Changing a nanobody against the chaperone TorD

The target, molecular chaperone TorD from Planctomycetota: MQETLNKVCQRADSYKFMSECYYLPDEELIQKVADIAQTNQFFAELCNCILSGFELESLKIDYTQLFVGPFKLLAPPYGSVYFEDGRIMGESTIDVRNWYEKEGLDVIIKDAPDHIAMELEFMYYLIAKQTQATNEGNLQDIQLYQQKQKSFLYVHLARWLPKFAEKVQKNAQTEFYKKLARLTEIFVQKDLDAYASLDTQQWG

The starting nanobody, our binder: QVQLQESGGGLVQAGGSLRLSCAASGSVSSGVPMGWYRQAPGKQREFVAISLRLFKSYAGSVKGRFTISRDNAKNTVYLQMNSLEPEDTAVYYCNVVQGDLSYWGQGTQVTVSA

Co-folded model of the target and the binder:
Amino acid sequence: MQETLNKVCQRADSYKFMSECYYLPDEELIQKVADIAQTNQFFAELCNCILSGFELESLKIDYTQLFVGPFKLLAPPYGSVYFEDGRIMGESTIDVRNWYEKEGLDVIIKDAPDHIAMELEFMYYLIAKQTQATNEGNLQDIQLYQQKQKSFLYVHLARWLPKFAEKVQKNAQTEFYKKLARLTEIFVQKDLDAYASLDTQQWG
Amino acid sequence: QVQLQESGGGLVQAGGSLRLSCAASGSVSSGVPMGWYRQAPGKQREFVAISLRLFKSYAGSVKGRFTISRDNAKNTVYLQMNSLEPEDTAVYYCNVVQGDLSYWGQGTQVTVSA
């Protein structure tokens, strides 16, 4: 139980951290990257990307040209783009919104619900609900939230992430975003693969 | 170590409003999930509202009447409680989750008289 809970919490923290990395960079993010790279070997290589004072300015420029615009987005951070041939606000966007609504979640920011930062934080939320169920001894809810995590990864996040990560790695100007995209893809795929072997036995 | 300080509780007549505040201090990361739970006498502590970085959520019994908001720069979460009913009478607890630890405040009493 203790080992399982600690591993679940570390997994949740990883999704939260990755979500923070896909939003406008600031000094606080730079410090978080440095801190987590010291305590989490999986993210250690991001630390080498954080150098002198030019690093934040370079990250902001790269973030903007990759994910925001105002002109051509080089790696649009929305799932529908990679399902529906470059179209933002497609049918997959509506399905992701429905996932959030079924959990009783309201979106705080004004952006499309299938933005990578939102989908990553949604995984954090589902893992936190699993942790809550574990602390309450509610075996049905543990399995329910594990099922929800697997299904959301399979239908949405893990399905479009490889194409997104490819675009980021091809077009990023900074090593930070190249490595971040690769690490995000690796993490999410490993997470889905772990669920596939376990959930097949439980879901029948 | 995270320390939580709730404020804003009190006595109010049905239909009235209160605003609760919770300031987190100590070794707390900005943007951590912060929320509110409540416990009425003889009942288990129940979820009221939570604010994540990009999402918020409410218990069904308070949705539409209560509004959670936060100031990330101050690590402070607020709960605006409108259209209060006697059934809302409880001790309201602030909650912060950081890592594998859950931190709780001492609570603030809200009493709604008929």

The site is mostly helical, with a short strand at target L105 to V107, and the binder meets it chiefly through CDR2. Numbering is sequential along each chain, not an antibody scheme. Nobody has measured binding here; every structure and outcome is a computed prediction.

We begin with L52->R/K56->H. Binder L52 rests against target E121, Y124 and Y125, while K56 pairs backbones with D106. Carrying these changes, the binder forms a far weaker predicted interaction than the baseline, our best design so far. H56 keeps the pairing, but R52 holds only Y125, and neighboring backbone bonds to E121 vanish. Arginine probably suits this aromatic patch poorly.

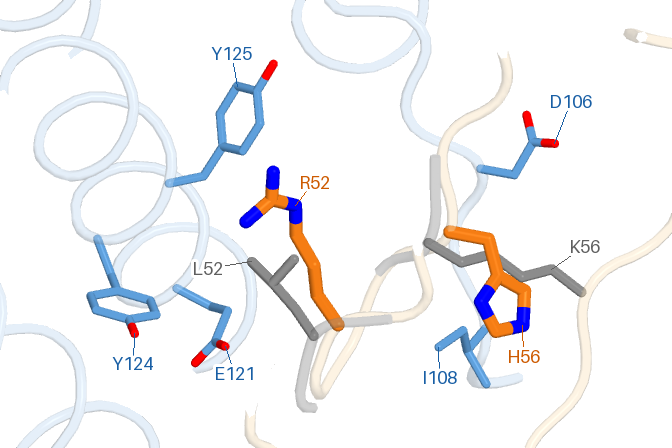
L52->R/K56->H near target D106, E121, Y124 and Y125, with old side chains gray, new ones orange and target residues blue. Throughout, dashed lines are the polar contacts of just the one model drawn; the text counts only contacts that most of the models share.

Next comes K56->Q/Y58->L. Besides its backbone pairing, K56 leans on target I108; Y58 only grazes G104 and D106. Put simply, the pair is predicted to make the binder stick more tightly, and it becomes the baseline. Q56 keeps lysine's contacts, L58 makes no lasting ones, and binder Y37 and N95 gain hydrogen bonds to target Q132. The benefit may be indirect.

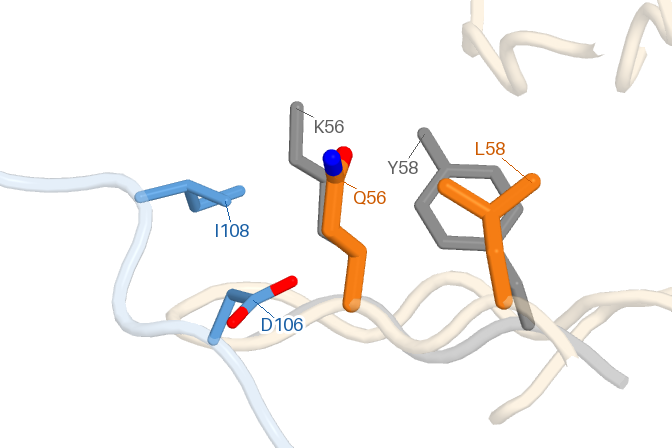
K56->Q/Y58->L beside target D106 and I108.

Now take L54->R/V97->I. Binder L54 nestles among target I109, A117, M118 and E121, and V97 touches A128. Under these changes, predicted affinity moves sharply upward, and both are carried forward. R54 keeps leucine's contacts, adding a salt bridge to E121 and a hydrogen bond to S19, while I97 extends to T131 and Q132. Better charge pairing and fuller packing could both contribute.

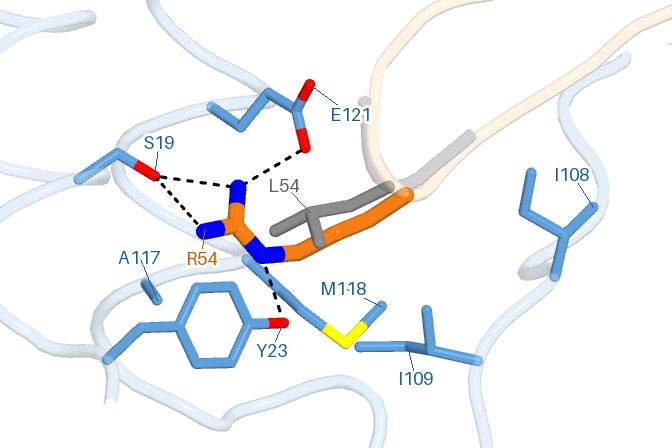
L54->R among target S19, I109, M118 and E121.

With G31->S/L52->I/G99->M, we replace the leucine lying on target E121 and Y125, and two glycines that hardly reach the target. The modelled interaction is much weaker than the baseline's. S31 bonds to E20, I52 keeps leucine's partners and M99 reaches C9 and D13, yet binder S30, F55 and N95 lose contacts. The added bulk may unsettle the loops.

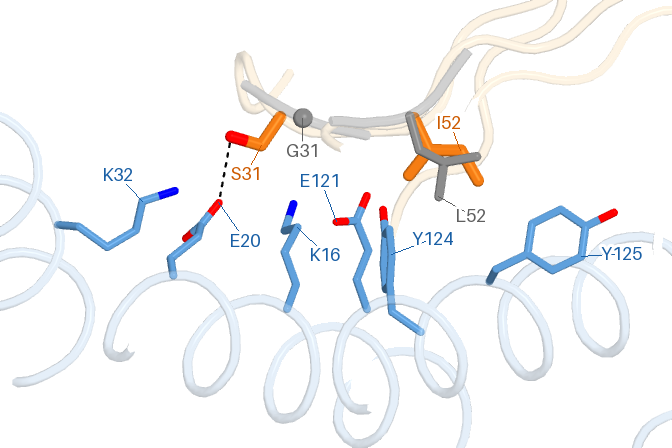
G31->S/L52->I near target K16, E20, E121 and Y125.

In G31->D/L52->K/R54->F, binder G31 starts with glancing contacts, L52 with its packing and R54 with its salt bridge. The binder is predicted to stick far less tightly. The pose shifts: D31 lies near target E20 and E28, K52 scarcely engages, and F54 packs but cannot form the bridge. Repulsion and lost pairing are both plausible causes.

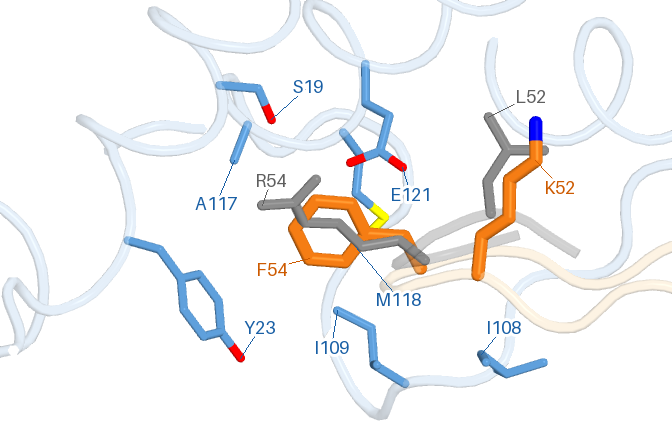
L52->K/R54->F near target S19, Y23, M118 and E121.

The round G31->D/P33->V/L52->K revisits that glycine and leucine, along with the proline resting on target Y124. Computed affinity drops steeply. No reliable pose emerges, so we cannot read contacts, but trouble evidently arises even with R54 in place.

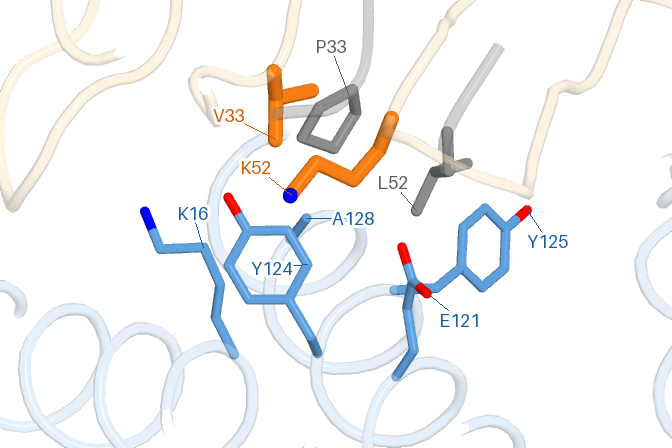
P33->V/L52->K near target E121, Y124 and Y125.

Consider S29->P/N95->D. Binder S29 brushes target K16, and N95 hydrogen-bonds to Q132. Carrying these, the binder forms a much weaker predicted interaction than the baseline. Both contacts survive, although binder S102 lets go of target N135. The local contacts leave so large a fall unexplained.

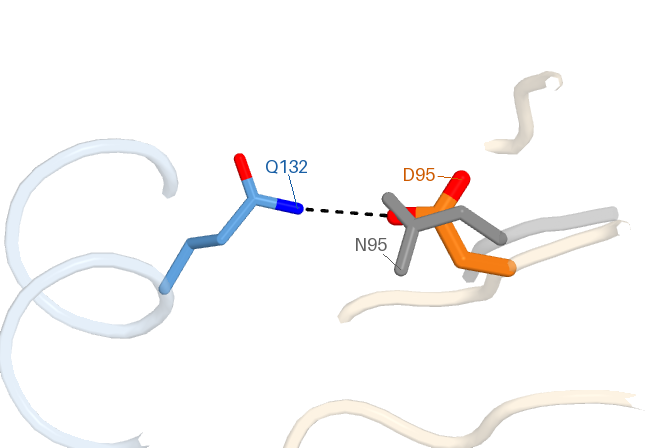
N95->D beside target Q132.

We turn to S29->P/G31->P/L101->Y, at three binder positions that only skim the target, L101 near T131 and N135. The binder is expected to stick far less tightly. P29 gains a backbone bond to target K16, but binder S30 loses its bonds to K16 and E28, and Y101 adds nothing. Two prolines may constrain CDR1 too much.

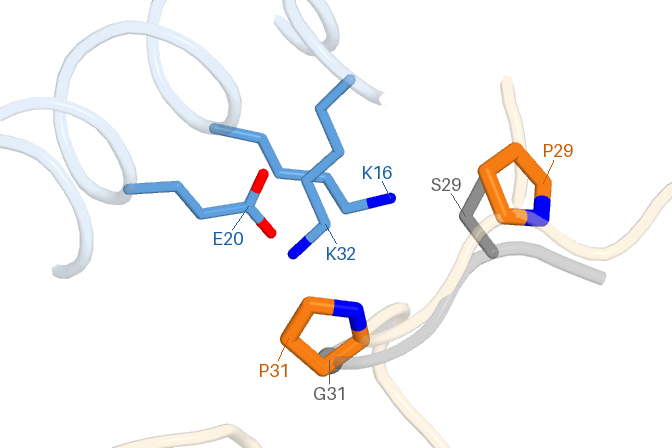
S29->P/G31->P near target K16, E20 and K32.

Then there is G99->A/D100->N in CDR3. G99 grazes target C9 and T131, and binder D100 bonds through its backbone to N135. Predicted affinity moves a long way downward. N100 lies against C9 instead, and binder I97 leaves A128, suggesting that the loop has moved.

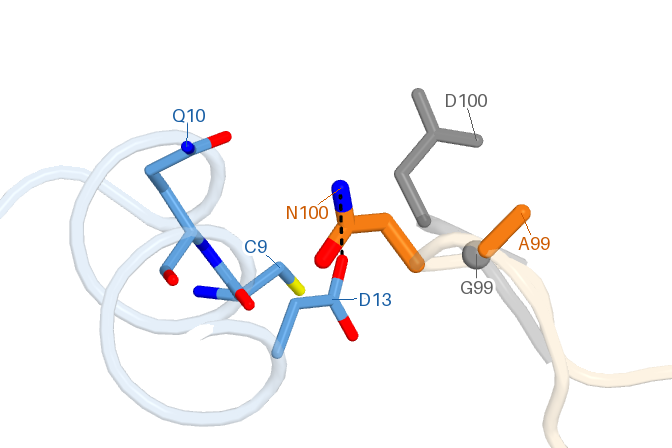
G99->A/D100->N near target C9, Q10 and D13, with the old binder laid onto the new pose.

Back in CDR2, we try F55->L/S57->G. F55 sits among target Y100, L105, V107, M118, E121 and F122, while S57 bonds to the G104 backbone. The modelled interaction roughly matches the baseline, which stays. L55 keeps much of the packing, and binder R54 loses its salt bridge, but L58 now pairs backbones with G104. Gains may offset losses.

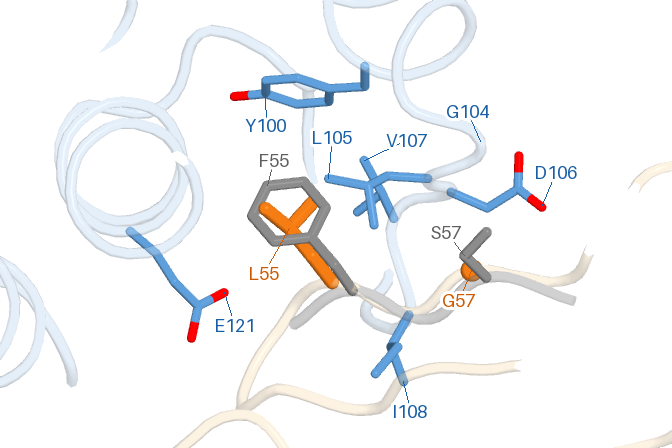
F55->L/S57->G near target Y100, G104, L105 and V107.

For R54->K/L101->H, recall that R54 bonds to target S19 and E121, whereas L101 is barely in contact. The binder is predicted to stick about as before, so neither change is kept. K54 preserves those bonds and adds one to Y23; H101 stays peripheral. Either long, positive side chain seems to serve at 54.

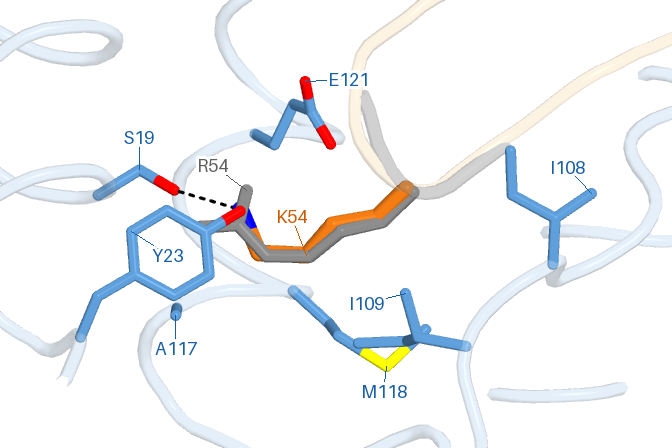
R54->K among target S19, Y23 and E121.

Next is G31->H/V32->I/D100->H. Binder G31 and V32 lightly touch target K16 and Y124, and D100 has its backbone bond to N135. Under these changes, computed affinity falls heavily. That bond remains and the other two positions stay marginal, so the contacts offer no clear explanation.

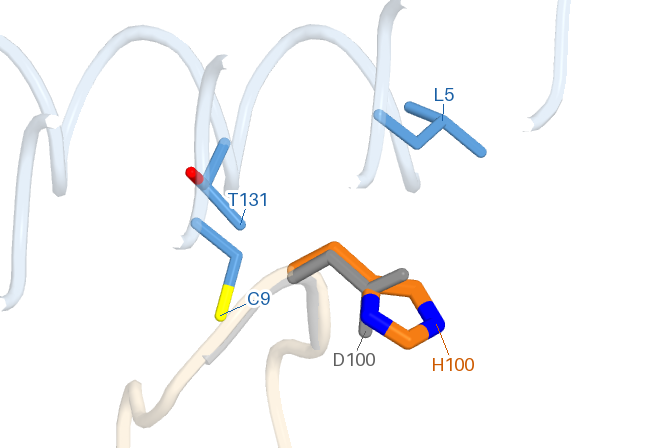
D100->H near target L5, C9 and T131.

Now comes S30->Y/Q56->T/S102->A. Binder S30 bonds to target K16 and E28, Q56 pairs with D106, and S102 contacts Q132 and N135. The predicted interaction is far weaker than the baseline's. Y30 trades the E28 bond for packing and T56 keeps the pairing, but A102 disengages and binder N95 loses Q132. A loosened CDR3 is one possible cause.

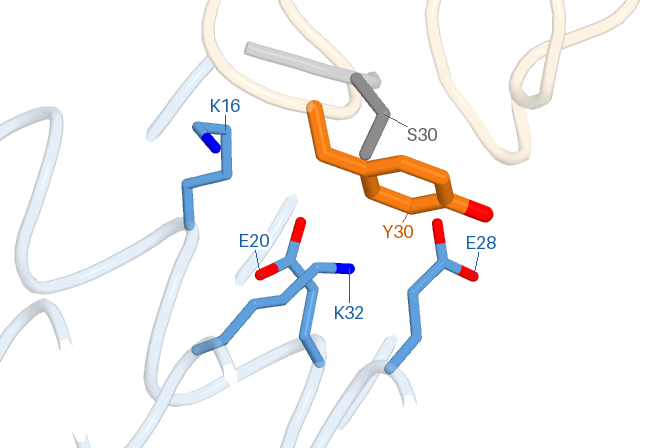
S30->Y near target K16, E20, E28 and K32.

Take S29->E/S57->G/L101->K. Binder S29 and L101 touch only lightly, while S57 holds target G104 and L105. Put simply, the binder is predicted to stick more tightly, and this becomes the baseline. E29 forms a salt bridge with target K16, G57 and K101 make little contact, and binder Y37 gains a bond to K129. The bridge is a likely contributor, though it is never tested alone.

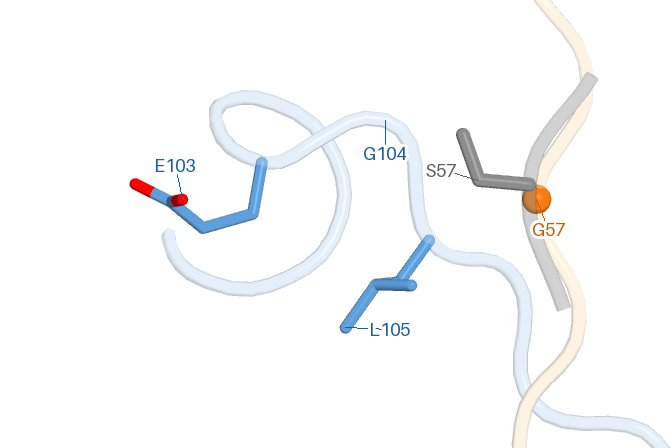
S57->G beside target E103, G104 and L105.

With S30->Y/G31->A, we replace the serine bonded to target K16 and E28, and its barely engaged neighbor. Predicted affinity hardly moves, and the baseline stands. Y30 exchanges the E28 bond for packing on K16, E20 and K32, while A31 stays marginal. Tyrosine therefore seems tolerable here, hinting that its companions mattered in the earlier fall.

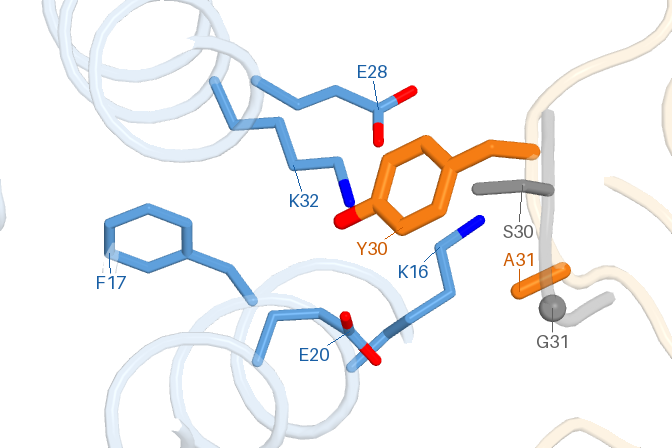
S30->Y/G31->A near target K16, E20, E28 and K32.

The best design carries S29->E/L54->R/K56->Q/S57->G/Y58->L/V97->I/L101->K. Its modelled interface is confident, and it is predicted to bind far better than the start.

Its sequence: QVQLQESGGGLVQAGGSLRLSCAASGSVESGVPMGWYRQAPGKQREFVAISLRRFQGLAGSVKGRFTISRDNAKNTVYLQMNSLEPEDTAVYYCNVIQGDKSYWGQGTQVTVSA

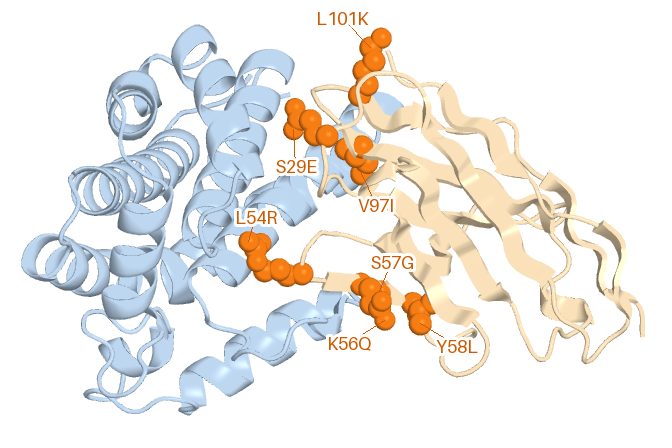
The final complex, target pale blue and binder pale orange, with side chains that differ from the start as orange spheres.

So what does this target want? Most changes came in groups, so our reading is tentative. The predictions favor a CDR2 that pairs backbones with target D106 and I108, with leucine at binder 52 against Y124 and Y125, arginine or lysine at 54 for E121, and phenylalanine or leucine at 55 in the hydrophobic pocket.

Around that core, they favor glutamate at binder 29 facing target K16, isoleucine at 97 against A128 and T131, and polar Y37, N95 and S102 near Q132. They lean against positive charge at binder 52, proline at 29, anything larger than alanine at 31, and disturbing G99 or D100 in CDR3.